# Recognizing a corrinoid adenosyltransferase with a minibinder

The target, a corrinoid adenosyltransferase from Pseudomonadota: MRLGKITTRTGDDGTTGLADGSRLPKDHPRIVAIGSVDELNSHLGLLLTEALPDEVRAELLRIQNDLFDFGGMLATPGAPFDAGKLARLDEAITRYNADLPPLREFILPGGTRAAALCHVSRSVARRAERDFNSLVQNEIAPREGLQYLNRLSDLLFVLCRVLNLAAGQPETLWQR

The starting binder, 75 residues long: MTFAEALKARLLSEGDNFIPKMNFLFLEEEDLKEILKEWGVSDELTNQVIEAQKKGDSSKMDELLIKVKEEVKNS

The predicted pose of the binder on its target:
């Protein structure tokens, strides 16, 4: 069992510890993936400082908790992924998309400040997925985590549109 | 360049398929059908793409994007 935070010099040698007491280089794919998921969650925290529809705020807070659990899973080699979290993303995508007009043109990331921050979060989720993919290719990690991060970027794309629509902000269209 | 031509170019690029995927999932259904027909995609694959769109099946759409790219390259 790993003792808690008992030293301020942990990591000074270019390594970091995992929950099972093992140590890895700070640039190991597992550590990179943990960092990317933490960064994603921080961007959602920034988005949550905006005025948001109550339902969207609740959804994002739920996702933040799930991402914290995801980080814990990464820090615990061999931990399983909770498939119920993926199912909730699928349900949310369907629900939010039902009230959106279909796309007819490319949209550019932007709009209200909240929508722009949501687009940033979406692109960071895409990078977190790539970082997690590197881990899955080289280490033991549940492939369902890839599906989760992939689906999260889909949901965030939908939420960007929801946020602009709720604010009466037209999407910025790509000009050909 | 039309929207269909620009989407085709994005699909055929060696980059990230996110933009094509969002359009396959969220474009107006009849627009997507017309685009796929214009690209010469088979009726069978077109039907699969539309079915995945209706179901919101993101994982299936990832698979189908690969198949559409292959058919378009080989047409």
């Amino acid at each position: 069992m790993r003792l808690g935070k008992i030293t301020t010099r942990t990591g000074d040698d270019g390594t970091t510890g995992l929950a099972d007491g093992s140590r890895l280089p700070k640039d190991h794919p597992r550590i990179v993936a943990i960092g990317s998921v933490d960064e994603l969650n921080s961007h959602l925290g920034l988005l949550l400082t905006e005025a948001l529809p109550d339902e969207v705020r609740a959804e994002l807070l739920r996702i933040q908790n799930d991402l914290f659990d995801f980080g814990g899973m990464l820090a615990t080699p061999g931990a399983p992924f909770d498939a119920g979290k993926l199912a909730r993303l699928d349900e949310a995508i369907t629900r939010y998309n039902a009230d959106l007009p279909p796309l007819r043109e490319f949209i550019l990331p932007g709009g209200t400040r909240a929508a722009a921050l949501c687009h940033v979060s979406r692109s960071v989720a895409r990078r977190a997925e790539r970082d997690f993919n590197s881990l899955v290719q080289n280490e033991i990690a549940p492939r369902e985590g890839l599906q989760y991060l992939n689906r999260l970027s889909d949901l965030l794309f939908v939420l960007c549109r929801v946020l602009n629509l709720a604010a009466g902000q037209p999407e910025t269209l790509w000009q050909r | 360049m039309t929207f269909a031509e620009a989407l085709k170019a994005r699909l055929l690029s060696e980059g990230d398929n996110f933009i094509p995927k969002m359009n396959f999932l969220f474009l107006e259904e009849e627009d997507l059908k017309e685009i796929l027909k214009e690209w010469g995609v088979s009726d069978e694959l077109t039907n699969q793409v539309i079915e995945a769109q209706k179901k919101g099946d993101s994982s299936k759409m990832d698979e189908l994007l690969i198949k559409v790219k292959e058919e378009v390259k080989n047409s």

The target site combines helices, bearing Ile93, Asn97, Arg122, Arg126, Asp154, Phe157 and Val158, with loops, bearing Pro102 to Phe106 and Trp174. Below, residues numbered 90 or higher belong to the target, and all others to the binder. Structures and binding effects alike are computed, not measured in a laboratory. Each trial mutates the working design, the best so far, and is compared with it.

## The Leu103 loop and its surroundings

Trial 1 changes asparagine 23 to methionine and glutamate 28 to valine, and is predicted to improve binding. In the binder's second helix, Met23 keeps asparagine's contact with Phe106 and also reaches Leu103. In the following loop, Val28 lies against Pro102 and Arg104 and retains the backbone hydrogen bond to Leu103. Greasier side chains plausibly suit this partly nonpolar stretch, though their contributions cannot be separated. Both carry forward.

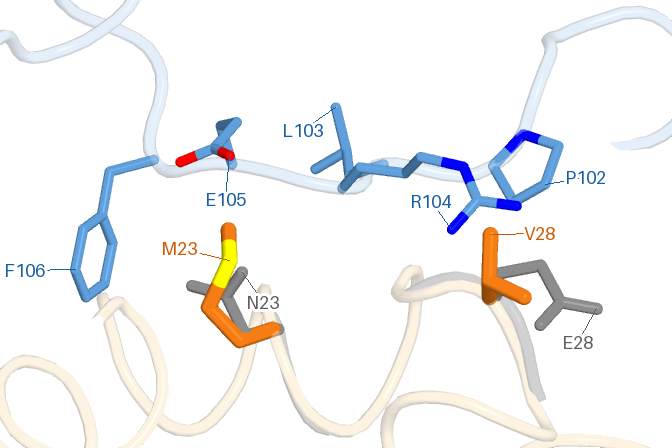
Asparagine 23 to methionine and glutamate 28 to valine beside Pro102 to Phe106, with old side chains gray, new ones orange and target residues blue. These views use one predicted model apiece and draw its polar contacts as dashes; the text counts only contacts that most of the models share.

In trial 2, phenylalanine 26 to glutamine brings a predicted gain. The ring, at the end of the second helix, touched Asn97, Leu103, Phe157 and Val158. Glutamine gives up Val158 but hydrogen-bonds to Asn97 and Arg161, keeping the backbone bond to Leu103. Its amide apparently satisfies polar groups that a ring cannot. Gln26 joins the working design.

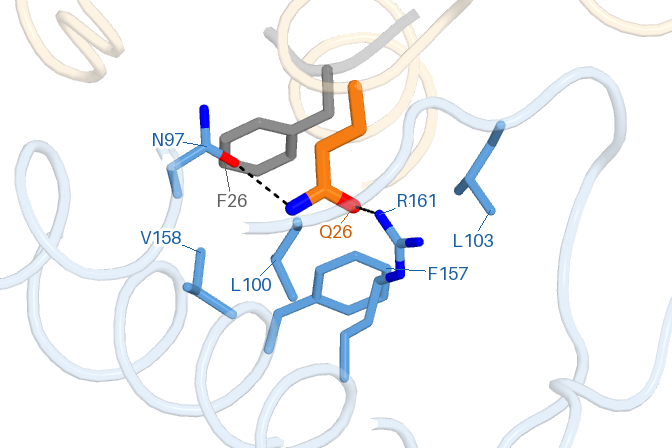
Phenylalanine 26 to glutamine among Asn97, Leu103, Phe157 and Arg161.

Trial 3, aspartate 16 to glutamine with leucine 27 to lysine, ranks far worse. Both sit in loops. Gln16 loses the salt bridge to Arg126, while Lys27 bonds to the backbone of Arg104 but brings positive charge toward that arginine. Either could be costly, and neither is kept.

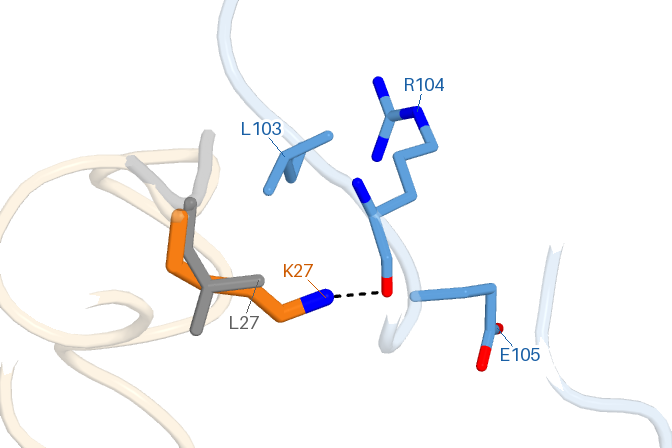
Leucine 27 to lysine beside Leu103, Arg104 and Glu105.

## The Phe106 patch and the Asn97 pocket

Phenylalanine 3 to isoleucine, in trial 4, leaves predicted affinity about the same. Both side chains rest against Glu105 and Phe106 from the first helix, suggesting that nonpolar bulk serves here without a ring. Phe3 stays.

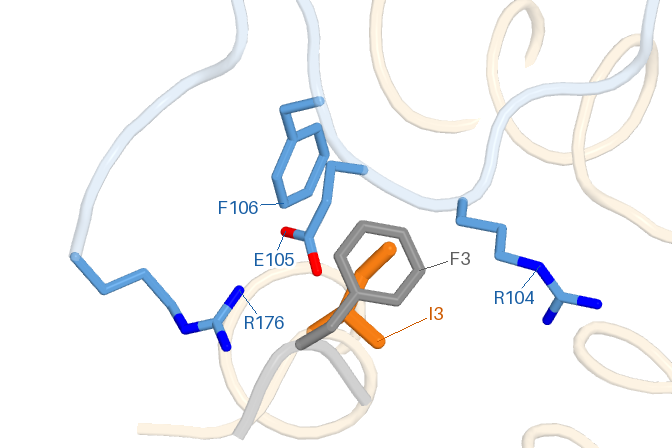
Phenylalanine 3 to isoleucine near Glu105 and Phe106.

Trial 5 takes glutamine 26 to tyrosine and is predicted to weaken binding. The ring touches Asn97, Phe157 and Val158, but its hydroxyl does not replace the amide's hydrogen bonds to Asn97 and Arg161. Merely carrying a polar group seems insufficient, and Gln26 remains.

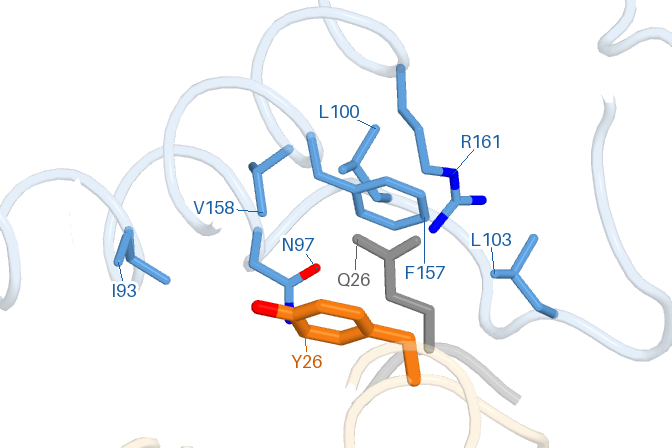
Glutamine 26 to tyrosine among Asn97, Phe157, Val158 and Arg161.

Trial 6 pairs phenylalanine 3 to aspartate with glutamine 26 to phenylalanine, for a large predicted loss. Asp3 trades Glu105 and Phe106 for a salt bridge with Arg176, and binder Ala6 also loses Phe106. Phe26 forfeits the amide's bonds. That reversal alone mattered less in trial 2, so Asp3 probably adds to the damage. Both are discarded.

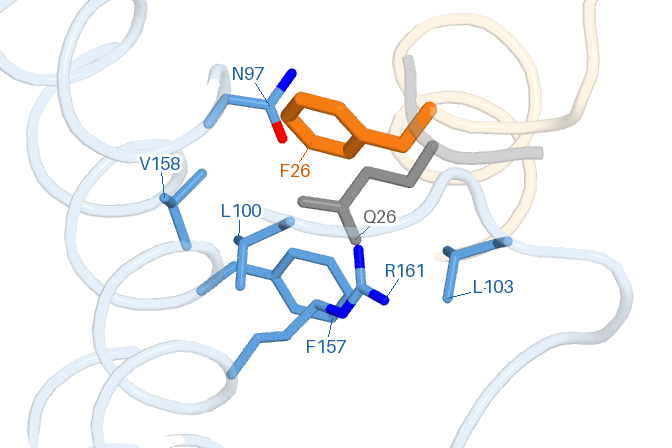
Glutamine 26 to phenylalanine near Asn97, Val158 and Arg161.

## The helical face and the flanking loops

With leucine 27 to isoleucine and serine 58 to tyrosine, trial 7 ranks about level. Ile27 touches Leu103 instead of Arg104. In the fifth helix, Tyr58 exchanges serine's hydrogen bond to Asp154 for one to Asn97 and spreads across Ile93, Asp154 and Val158. Binder Lys55 loses its backbone bond to Thr94, so gains and losses may cancel. The working design stands.

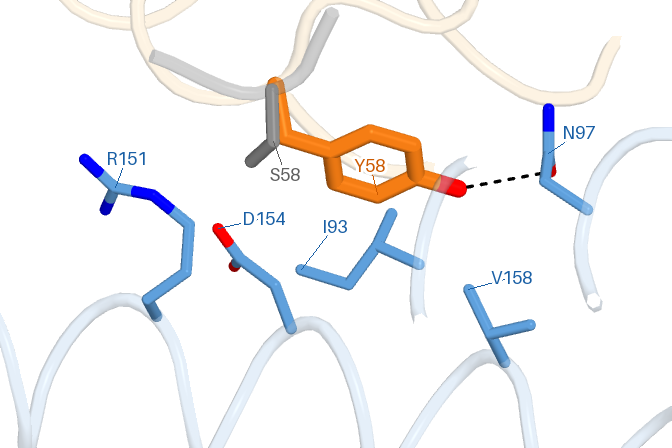
Serine 58 to tyrosine near Ile93, Asn97, Asp154 and Val158.

Trial 8, phenylalanine 3 to lysine plus valine 28 to glycine, is predicted to impair binding severely. Lys3 leaves Glu105 and Phe106 for the backbone of Gln175. Gly28 keeps its backbone bond but has no side chain to cover Pro102 and Arg104. The binder shifts, and its Ala6 and Leu7 lose Phe106, suggesting that nonpolar contacts help hold it in place. Neither mutation survives.

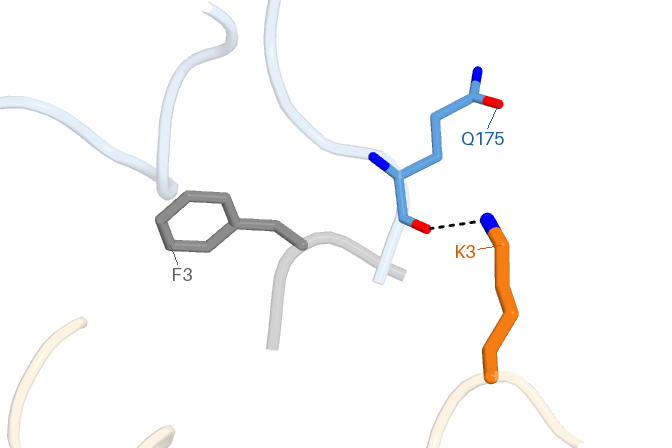
Phenylalanine 3 to lysine near Gln175, with the old binder laid onto the new pose.

Trial 9 combines phenylalanine 18 to glutamate and valine 28 to tyrosine, with little predicted change. Glu18, in the second helix, forms salt bridges with Arg122 and Arg126, but loses the ring's contact with Phe157 and sits near the like-charged Asp154. Tyr28 adds contact with Leu103. These effects may offset one another, and neither mutation is adopted.

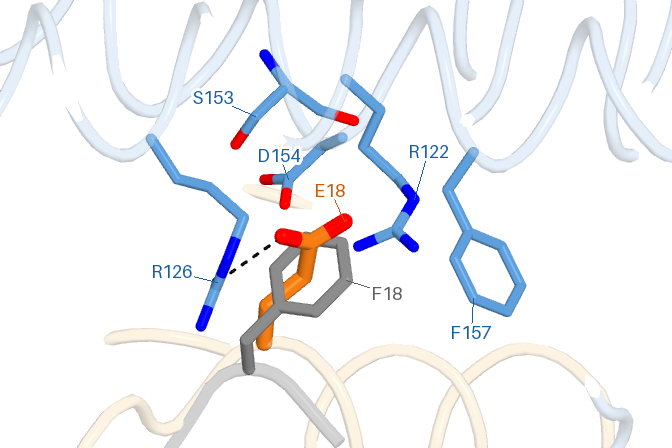
Phenylalanine 18 to glutamate among Arg122, Arg126, Asp154 and Phe157.

## Between Asn97 and Arg161

In trial 10, glutamine 26 to isoleucine sharply decreases predicted affinity. The backbone bond and the contacts with Leu103 and Phe157 persist, but the bonds to Asn97 and Arg161 vanish. Isoleucine also lacks the aromatic rings' reach to Asn97 and Val158, which may explain its heavier penalty. Gln26 is retained.

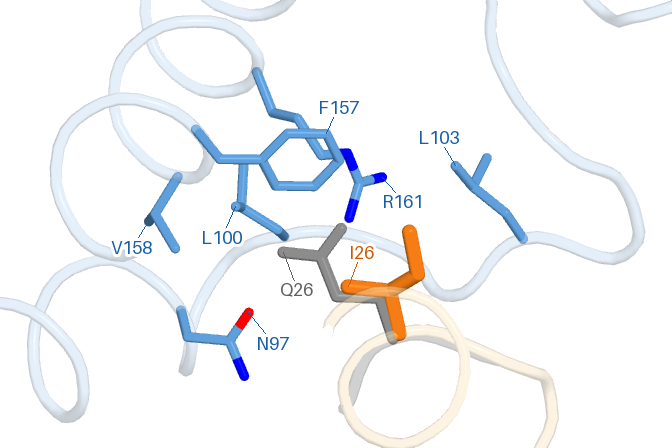
Glutamine 26 to isoleucine near Asn97, Leu103, Phe157 and Arg161.

Phenylalanine 3 to tyrosine and glutamine 26 to leucine make trial 11 rank much worse. Tyr3 preserves the contacts with Glu105 and Phe106, whereas Leu26, though close to glutamine in size, cannot hydrogen-bond through its side chain. Position 26 is the likelier cause, and both mutations are dropped.

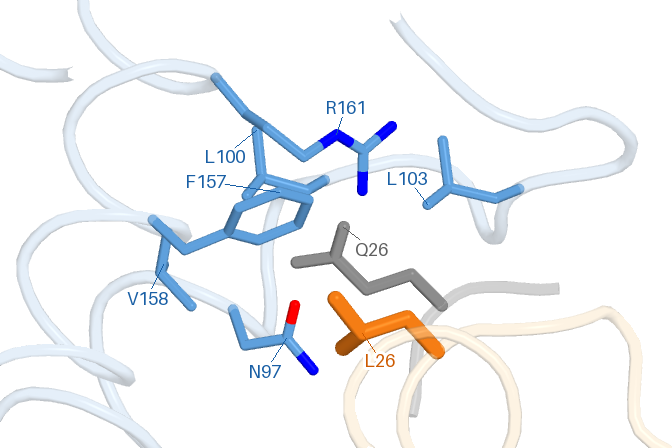
Glutamine 26 to leucine near Asn97, Leu103, Phe157 and Arg161.

Trial 12 joins glutamine 26 to isoleucine with serine 58 to tyrosine and gives a large predicted loss. Tyr58 again bonds to Asn97, but Ile26 leaves Arg161 without its partner. Reaching Asn97 from another helix apparently cannot repair the damage isoleucine causes on its own. The pair is set aside.

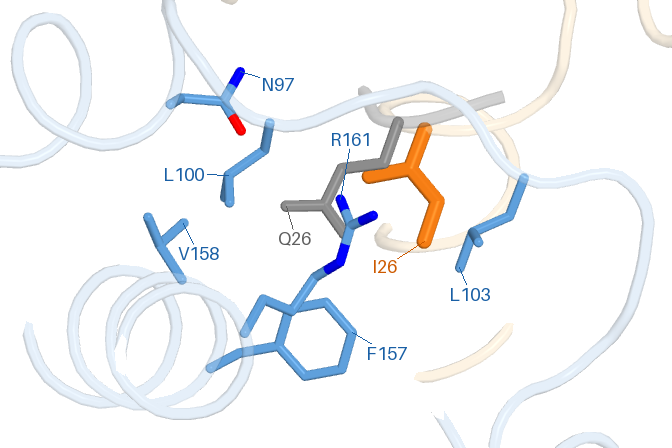
Glutamine 26 to isoleucine near Asn97, Phe157 and Arg161.

## From Trp174 across the helical face

Trial 13, alanine 6 to isoleucine with isoleucine 19 to valine, barely alters predicted binding. Ile6, in the first helix, adds Arg176 to its contacts with Phe106 and Trp174, while the smaller Val19 still reaches Phe106 from the second. This patch seems to tolerate modest changes in nonpolar size. Ala6 and Ile19 stay.

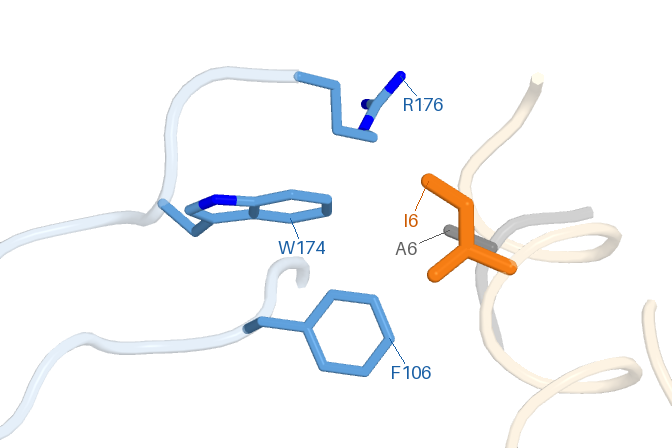
Alanine 6 to isoleucine beside Phe106, Trp174 and Arg176.

In trial 14, methionine 22 to glycine and serine 58 to asparagine are predicted to weaken binding greatly. Asn58 reproduces serine's contacts, but Gly22 only grazes Asp154 and Phe157, where methionine lay snugly, and binder Phe18 loses Arg122 and Arg126. Glycine probably leaves a cavity and loosens the second helix, although it is not tested alone. Both are rejected.

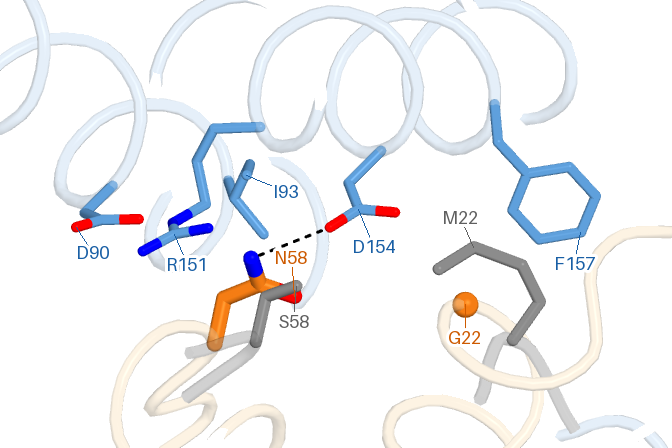
Methionine 22 to glycine and serine 58 to asparagine near Ile93, Asp154 and Phe157.

Trial 15, phenylalanine 18 to tryptophan with glycine 56 to leucine, ranks worse. Trp18 keeps Arg122, Arg126 and Phe157 but loses Ser153. Leu56 meets Thr94 and Asn97, which the loop glycine scarcely reached, yet neighboring Lys55 and Ser58 lose their hold on Thr94 and Ile93. Extra bulk at either position may disturb the fit, and neither is kept.

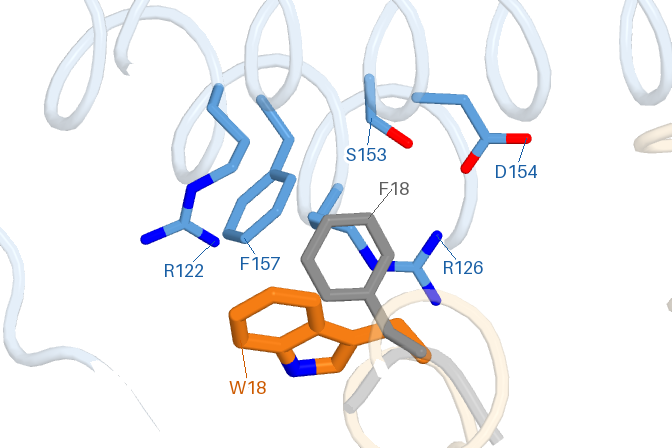
Phenylalanine 18 to tryptophan among Arg122, Arg126, Ser153 and Phe157.

## Around Arg104 and Asp154

Predicted affinity decreases in trial 16, with leucine 27 to isoleucine and aspartate 31 to glycine. Ile27 again moves from Arg104 to Leu103, and Gly31, in the third helix, removes the salt bridge to Arg104. Since Ile27 appeared in the neutral trial 7, the missing aspartate is the stronger suspect. The working design is unchanged.

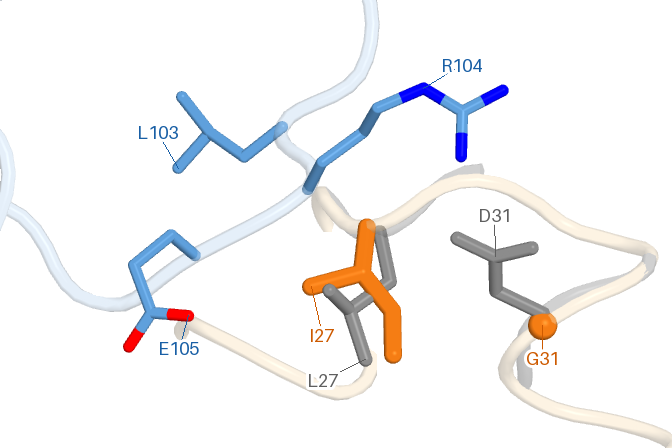
Leucine 27 to isoleucine and aspartate 31 to glycine beside Leu103 and Arg104.

Trial 17 changes leucine 27 to valine and serine 58 to phenylalanine, and is predicted to strengthen binding. Val27 swaps Arg104 for Leu103. Phe58 gives up the hydrogen bond to Asp154 but covers Ile93, Asn97, Asp154 and Val158, while binder Asp62 gains a bond to Asn150. Burying more nonpolar surface may help, but the contacts do not clearly explain why the similar pair in trial 7 was neutral. Both enter the working design.

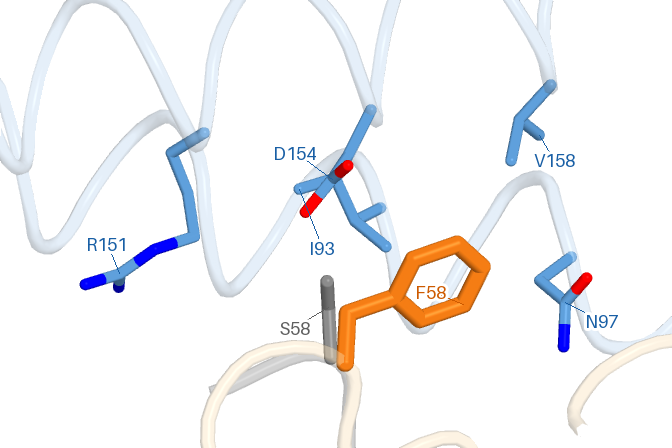
Serine 58 to phenylalanine among Ile93, Asn97, Asp154 and Val158.

Trial 18, phenylalanine 18 to leucine with valine 28 to proline, produces a large predicted loss. Leu18 stays near the arginines and touches Asp154, but loses Ser153 and Phe157. Proline has no backbone amide hydrogen, and the bond from position 28 to Leu103 disappears. Either change may contribute, and neither carries forward.

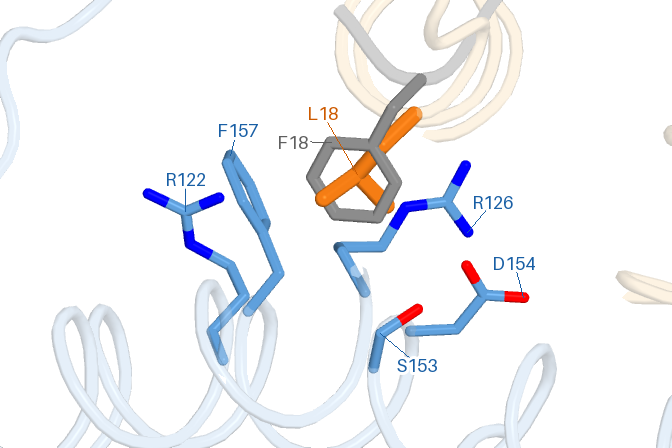
Phenylalanine 18 to leucine among Arg122, Arg126, Ser153 and Phe157.

## What the target asks of a binder

The best design comes from trial 17 and carries Met23, Gln26, Val27, Val28 and Phe58. It ranks far better than the start, with a confidently predicted interface.

Its sequence: MTFAEALKARLLSEGDNFIPKMMFLQVVEEDLKEILKEWGVSDELTNQVIEAQKKGDFSKMDELLIKVKEEVKNS

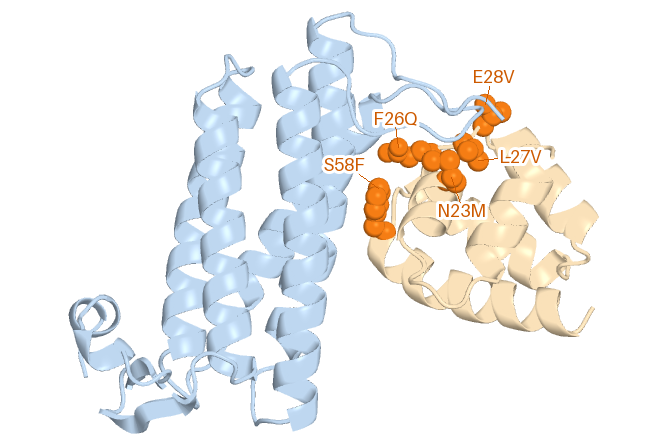
The final complex, target pale blue and binder pale orange, with side chains that differ from the start as orange spheres.

The predictions most clearly favor glutamine at binder position 26, hydrogen-bonded to Asn97 and Arg161, with backbone bonds from positions 26 and 28 to Leu103. Evidence elsewhere comes mostly from paired mutations. It favors nonpolar side chains at 3, 6, 19 and 23 around Phe106, valines at 27 and 28 along the Leu103 loop, and Met22 against Phe157. Phenylalanine suits position 18, beside Arg122 and Arg126, and position 58, over Ile93 and Val158. Aspartates at 16 and 31 complement Arg126 and Arg104.

The same predictions argue against aromatic or aliphatic replacements at 26, charge at 3, glycine at 22, glycine or proline at 28, and removing either aspartate.